Interviewer: The target is a zinc finger DksA/TraR C4-type domain-containing protein from Acidimicrobiia.

Target sequence: MSALTVAKHRSNLEKLRAETEEGITALEVSYDELDPEEVASDVGAGEDEGGSEGDLTRFERDRIRARIGEERAFLELIDAAMERTKTKKWKNCTRCGEPIGDARLEALPATDLCVTCKANRGAW

Starting nanobody sequence: QVQLVESGGGLVQPRGSLRLSCAASGFTSGDYLISWYRQAPGKEREMVSTINLASGSTNYSDSVKGRFTISRDNAKNTVYLHMNSLKPEDTAVYYCNAERGLSDPWGQGTQVTVSS

The predicted pose of the binder on its target:
């Protein structure tokens, strides 16, 4: 078992970023496929009065938009972690300065907290 | 944002069993590391168990190894903590949280009380 290097860690962050962006793209496609104007035009061409499909489409689009928002926030965490790799303290908890741990950084490349500080975040 | 809701706590006798649920509101990423934490009165919150939803890998604190099991039901976006051989020192409020930081702040948790 070799120690986690900064080069490996940056590679892990880049992979995570690419996967997150790919996921956002897929969600954006799903969102666009549920375009309420396009769906409403298909339904509204008939005599239907506000169909249940239109309500379900808007509900599902709102769900997808919220998911996109969460994934974009995660991209910001990834980018912050990439910036930390430019320092000598990239393995260290930003709250207490203790090592985060290689296993934790491999599982959670974007984390900036050791387990102890994560557990007590509200106490600070 | 993702919200995680804990449930399933209660009063149980020593050596009893209990199952806690951590239900995701919104969505669950396959890259999430979901952890159970607990906080006893007057003590700091501590990690109990962790599951990686992508790999299925699990981890346990030494105090619960062999007694607790973490698992998932992807169909219901739910993570479970199966607690067996409960002891009075397991009495605490139990919280679940996503380690990616997307489910901050902490919720109210679910109380587990093991009678002495």

Everything said here about binding rests on computed structures and computed rankings, not on laboratory measurements. The first candidate carries Leu33→Asp in the binder. What does it do?

Designer: Computed binding goes down, so the starting sequence remains the template. Residues are numbered sequentially along each chain, and Leu33 sits in the binder's CDR1. The replacement swaps an oily side chain for a negatively charged one. Neither version is placed confidently against the target, so there are no reliable contacts to explain the drop.

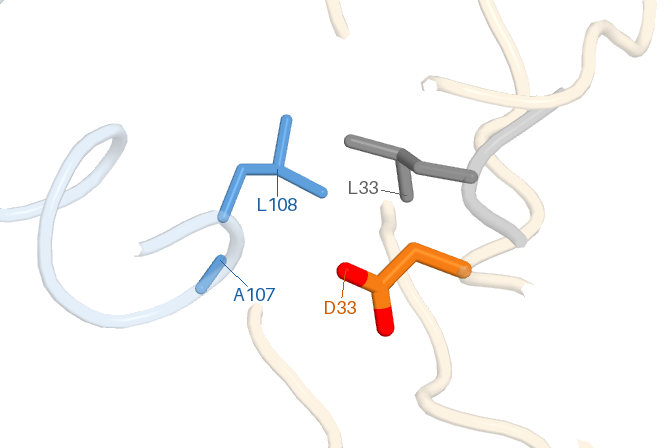
Close-up of Leu33→Asp near target residues Ala107 and Leu108, with the old side chain in gray, the new one in orange and the target's residues in blue. The close-ups each come from a single predicted structure, whose polar contacts are dashed; the text counts only contacts that most of the models share.

Interviewer: Next is Arg100→Lys, in the binder's CDR3. How does that candidate fare?

Designer: The modelled interaction gets stronger, and Lys100 is carried forward into the template. With Arg100 there is no trustworthy placement. With Lys100 there is one, and the lysine forms a salt bridge with the target's Glu71. Opposite charges suit each other, but arginine is positive too, so charge alone doesn't explain why lysine does better.

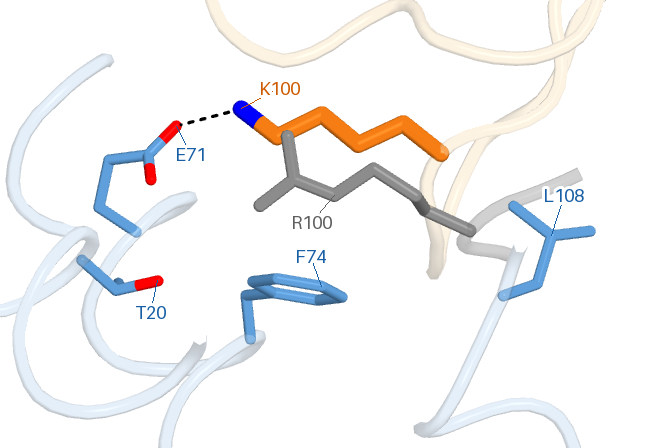
Close-up of Arg100→Lys with target residues Thr20, Glu71, Phe74 and Leu108.

Interviewer: Two positions along CDR3, Leu102→His is tried on that template. What happens?

Designer: Computed binding goes up by a large margin, and His102 joins the template. Leu102 rests against the target's Ala73 and Leu77. His102 instead lies against Glu70 and Phe74, while the binder's Glu99 gains a salt bridge with the target's Lys118. A plausible reason is that histidine, being both aromatic and polar, suits a phenylalanine next to an acidic residue better than leucine does. The new salt bridge may contribute as well, and the two effects can't be separated.

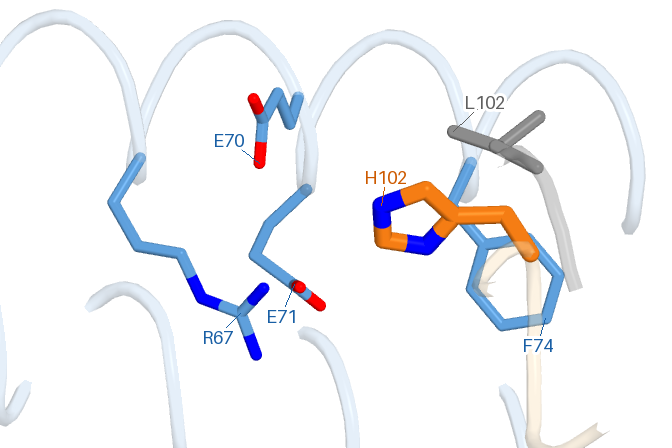
Close-up of Leu102→His, with the old binder laid onto the new pose and target residues Arg67, Glu70, Glu71 and Phe74 drawn.

Interviewer: Then comes Asp104→Thr, near the end of CDR3. What is the result?

Designer: The modelled interaction becomes far weaker, so Asp104 stays. In the template this aspartate makes a salt bridge with the target's Lys118. Thr104 has no lasting contact with the target. Threonine is polar but uncharged, so the likely cost is the lost charge pairing.

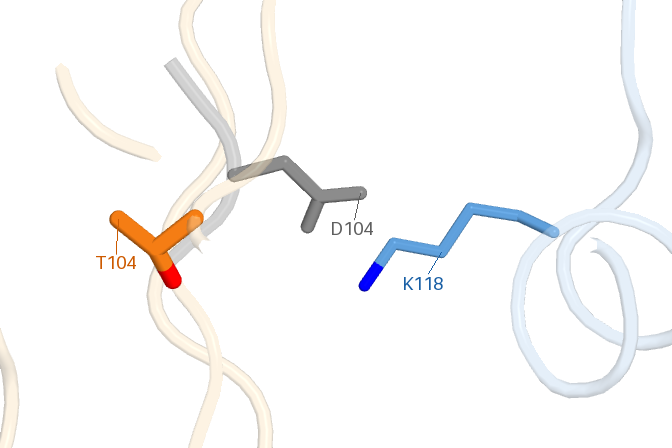
Close-up of Asp104→Thr with target residue Lys118.

Interviewer: Back in CDR1, Leu33→Ala trims the side chain. What does the prediction say?

Designer: Computed binding falls sharply, and the template keeps Leu33. Now that the pose is confident, the leucine can be seen resting against the target's Ala107 and Leu108. Ala33 only grazes Leu108, and the binder settles into a different pose. Alanine is still nonpolar but much smaller, so lost hydrophobic contact is a reasonable inference, though the shifted pose means other changes may matter too.

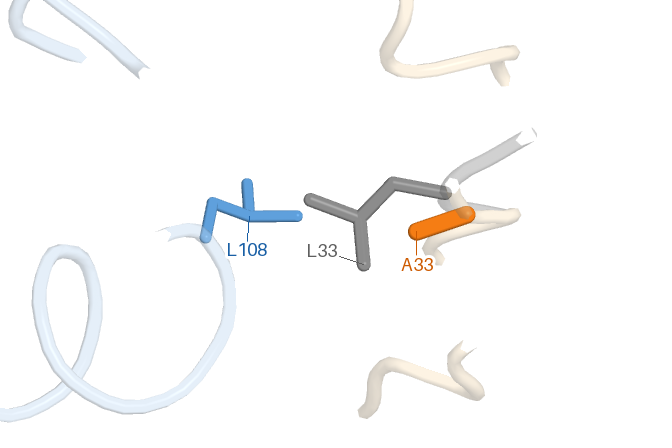
Close-up of Leu33→Ala, with the old binder laid onto the new pose and target residue Leu108 drawn.

Interviewer: His102→Lys puts a positive charge at a position that has already changed once. Does the template change?

Designer: No, the modelled interaction is much weaker and His102 remains. The histidine's contacts with the target's Glu70 and Phe74 give way to packing on Leu77 and a hydrogen bond from the binder's own backbone to Arg121. Lys100 also gains a salt bridge with Glu71 and packing on Phe74. On paper that looks like a fair exchange, so the contacts don't fully account for the size of the fall. One possibility is that the aromatic ring matters here, which lysine lacks.

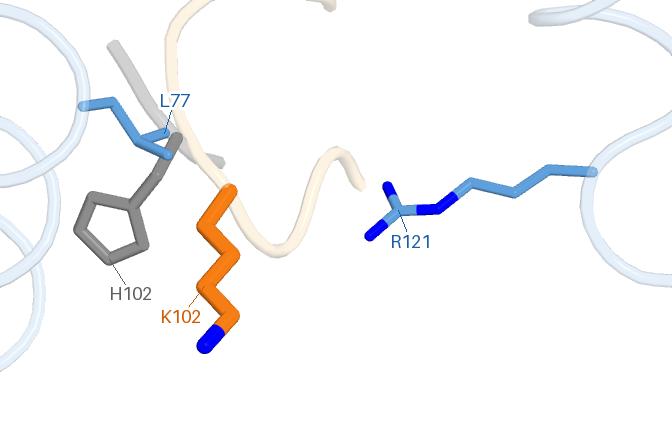
Close-up of His102→Lys, with the old binder laid onto the new pose and target residues Leu77 and Arg121 drawn.

Interviewer: Gly101→Arg gives a long, charged side chain to a CDR3 position that had none. What follows?

Designer: Computed binding goes up, and Arg101 enters the template. Gly101 makes only slight contact with the target's Phe74 and Leu108. Arg101 forms a hydrogen bond to Thr20 and a salt bridge with Glu71, and it also lies against Phe74. The probable benefit is that one long, positive side chain can serve a polar, an acidic and an aromatic neighbor together.

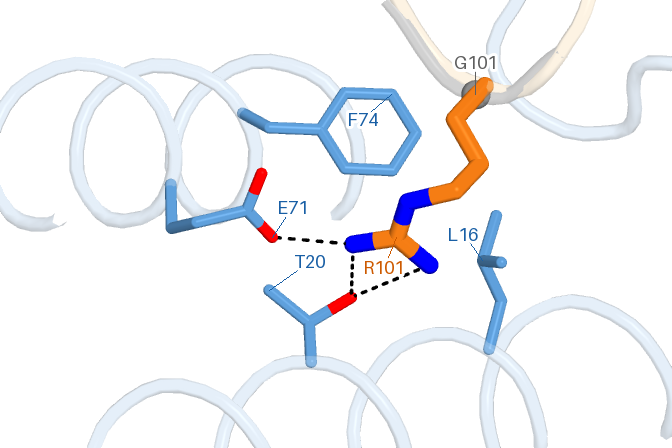
Close-up of Gly101→Arg with target residues Leu16, Thr20, Glu71 and Phe74.

Interviewer: Asp104→Ile returns to the aspartate, this time with an oily side chain. How does it rank?

Designer: Far below the template, which keeps Asp104; the predicted interaction weakens badly. The salt bridge with the target's Lys118 goes, and the candidate has no confidently modelled pose at all. Isoleucine can't pair with a lysine's charge, which fits the earlier threonine result.

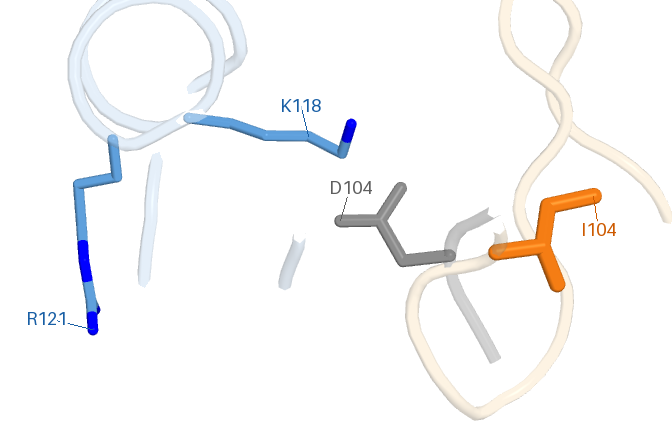
Close-up of Asp104→Ile with target residues Lys118 and Arg121.

Interviewer: What about Arg101→His, which keeps a nitrogen-bearing side chain but a shorter one?

Designer: The modelled interaction gets weaker, so Arg101 is retained. His101 still lies against the target's Phe74 and adds contact with Leu16, but the hydrogen bond to Thr20 and the salt bridge with Glu71 are gone. Packing alone doesn't seem to make up for those polar links.

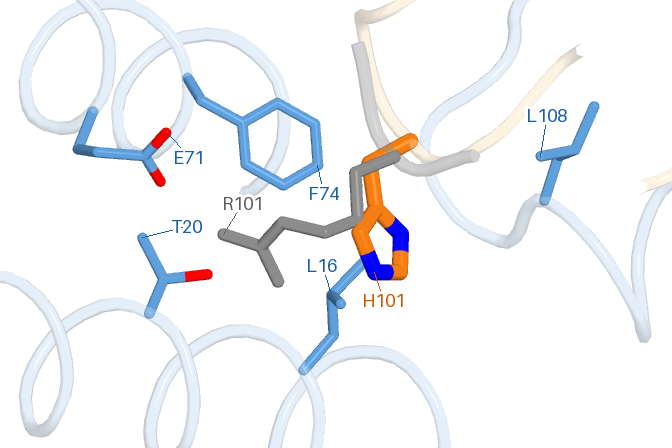
Close-up of Arg101→His with target residues Leu16, Thr20, Glu71, Phe74 and Leu108.

Interviewer: And Arg101→Gln, polar but neutral?

Designer: Computed binding drops a long way, and the arginine stays again. Gln101 touches the target's Leu16, Phe74 and Leu108, yet it makes neither the hydrogen bond to Thr20 nor the salt bridge with Glu71. Without a positive charge, glutamine can't replace that salt bridge, a likely part of the loss.

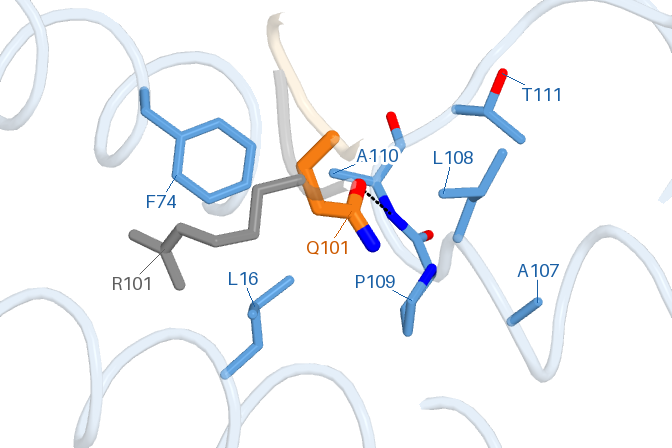
Close-up of Arg101→Gln with target residues Leu16, Phe74, Ala107, Leu108, Pro109, Ala110 and Thr111.

Interviewer: Asn97→Gln is a gentle-looking replacement at the start of CDR3. What does it do?

Designer: It makes the modelled interaction far weaker, and the template holds on to Asn97. The asparagine hydrogen-bonds to the target's Lys118, whereas the glutamine candidate yields no dependable pose. Both side chains end in the same amide group, but glutamine is longer, so the site may be sensitive to length.

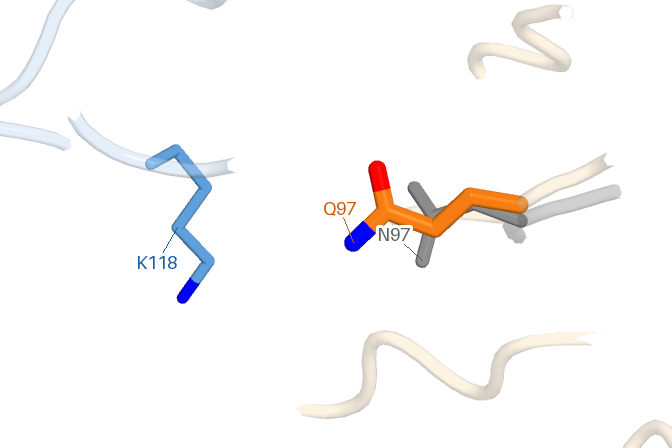
Close-up of Asn97→Gln with target residue Lys118.

Interviewer: Glu99→Gln keeps nearly the same size and removes the charge. What is the effect?

Designer: A steep fall in computed binding, so Glu99 stays in place. In the template, this CDR3 glutamate forms salt bridges with the target's Arg104 and Lys118 and packs on Leu108 and Lys118. The glutamine version has no reliable pose. Since the two side chains are so alike in size, the missing negative charge is the natural suspect.

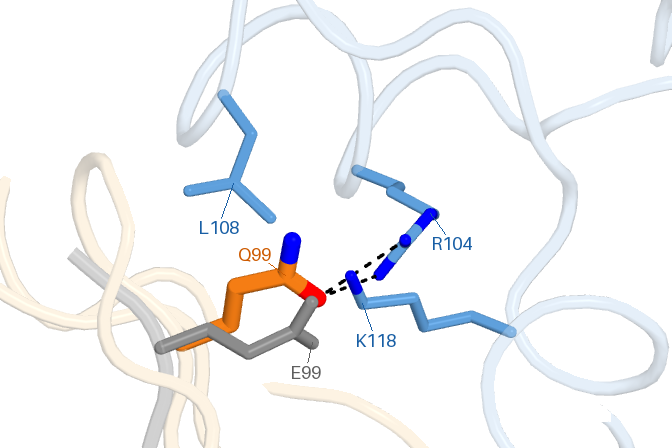
Close-up of Glu99→Gln with target residues Arg104, Leu108 and Lys118.

Interviewer: Arg101→Lys preserves the positive charge. Does it match the arginine?

Designer: It doesn't; the predicted interaction is much weaker, and Arg101 remains. Lys101 keeps the salt bridge with the target's Glu71 and the packing on Phe74, and His102 gains contact with Glu71. What disappears is the hydrogen bond to Thr20. That may matter, but histidine loses the same bond and the salt bridge too, yet falls less far. The listed contacts therefore don't explain the size of this drop.

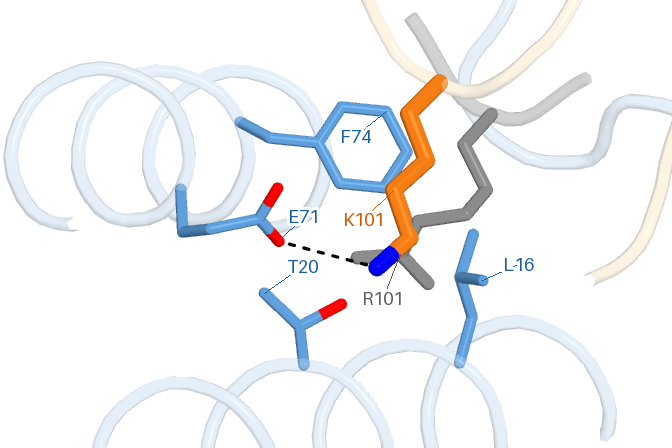
Close-up of Arg101→Lys with target residues Leu16, Thr20, Glu71 and Phe74.

Interviewer: Asp104→Ala cuts the aspartate down to a stub. What changes?

Designer: Computed binding goes down, and the template still carries Asp104. Ala104 makes only passing contact with the target's Lys118 in place of a salt bridge, and the binder's Arg45, in the framework, no longer rests on Ala119. Losing the negative charge again seems the simplest reading, with the loss at Arg45 possibly adding to it.

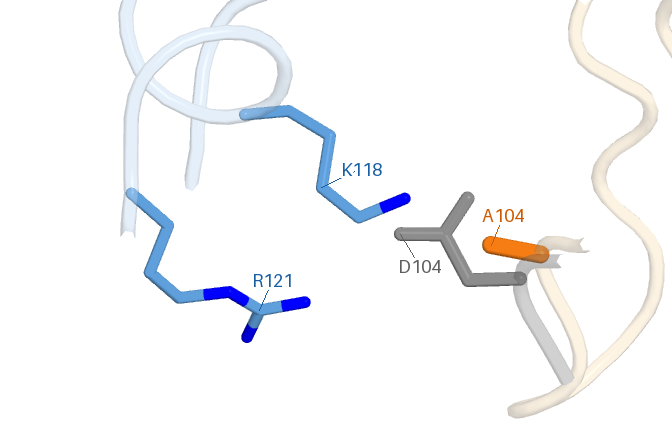
Close-up of Asp104→Ala with target residues Lys118 and Arg121.

Interviewer: Lys100→Gln tests the earlier lysine. Is it still needed?

Designer: The prediction favors keeping it, because the modelled interaction gets weaker with glutamine. Lys100 now makes only light contact with the target's Leu108, and Gln100 makes no steady contact. His102 gains packing on Glu70, but Glu99 loses its salt bridge with Lys118. That loss could account for the decline, though how a change at position 100 causes it isn't clear from the contacts.

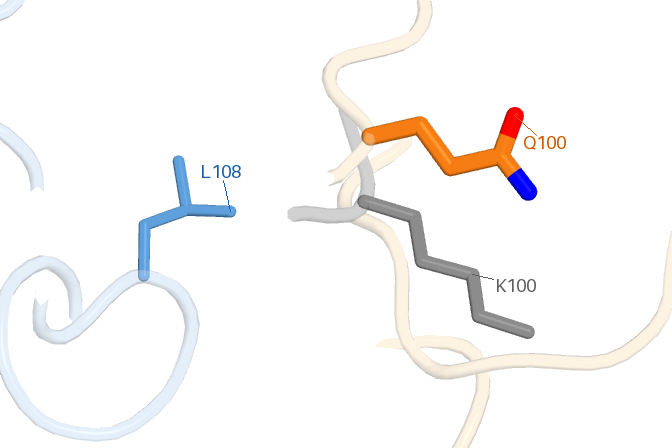
Close-up of Lys100→Gln with target residue Leu108.

Interviewer: Asn52→Tyr moves to CDR2 and brings in a large aromatic ring. What is the outcome?

Designer: Computed binding is essentially unchanged, and the template keeps Asn52. The asparagine barely meets the target's Ala107, while Tyr52 packs on Ala103, Arg104 and Ala107. At the same time, Leu33 loses its contact with Ala107. The new packing may simply be offset by that loss.

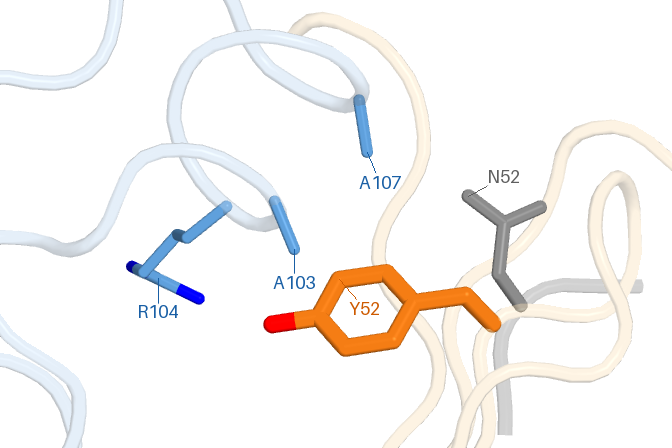
Close-up of Asn52→Tyr with target residues Ala103, Arg104 and Ala107.

Interviewer: Leu33→Trp goes the other way from alanine, to a much bigger side chain. How does it do?

Designer: The modelled interaction weakens greatly, and Leu33 stays. The leucine's packing on the target's Ala107 and Leu108 is replaced by a candidate with no confident placement. Tryptophan is hydrophobic as well, so its bulk is the likelier problem.

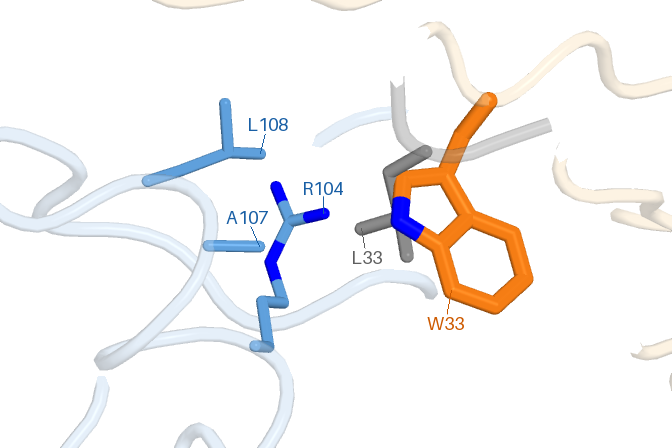
Close-up of Leu33→Trp with target residues Arg104, Ala107 and Leu108.

Interviewer: Which design stands as the overall best?

Designer: The template with Arg100→Lys + Gly101→Arg + Leu102→His, which is predicted to bind far better than the starting sequence and has a confident modelled interface.

Best design sequence: QVQLVESGGGLVQPRGSLRLSCAASGFTSGDYLISWYRQAPGKEREMVSTINLASGSTNYSDSVKGRFTISRDNAKNTVYLHMNSLKPEDTAVYYCNAEKRHSDPWGQGTQVTVSS

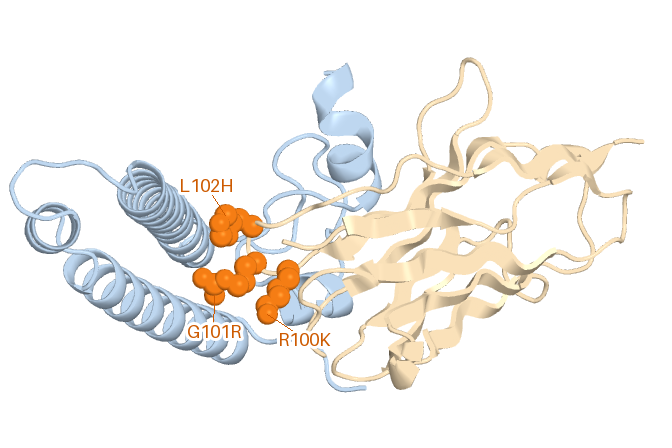
The whole final complex, with the target in pale blue, the binder in pale orange and the side chains that differ from the start as orange spheres.

Interviewer: What, then, does this target want from a binder?

Designer: The predictions favor a CDR3 that matches charge for charge. Around the target's Lys118 and Arg104, they favor acidic side chains: Glu99 and Asp104, with Asn97 adding a hydrogen bond to Lys118. Every neutral replacement tried at 99 or 104 weakens the computed interaction, as does lengthening Asn97.

Around the target's Thr20, Glu71 and Phe74, position 101 favors arginine over glycine, histidine, glutamine and lysine, so positive charge alone isn't enough. Position 102 favors histidine beside Phe74, over both leucine and lysine. Position 100 favors lysine over arginine and glutamine, though its own contacts are too slight to say why.

In CDR1, position 33 favors a mid-sized oily side chain against Ala107 and Leu108. Alanine appears too small and tryptophan too large, and aspartate also ranks lower, though without a clear pose to explain it. Position 52 looks tolerant, since added aromatic packing there brings no computed gain.

The framework also takes part: Tyr37, Arg45 and Trp106 pack on the target's Ala119, Met47 on Val115 and Glu44 on Asn120. None of these was varied, so their importance is untested. What the predictions advise against is neutralizing the acidic pair, resizing Leu33, or assuming that a chemically similar side chain will serve equally well.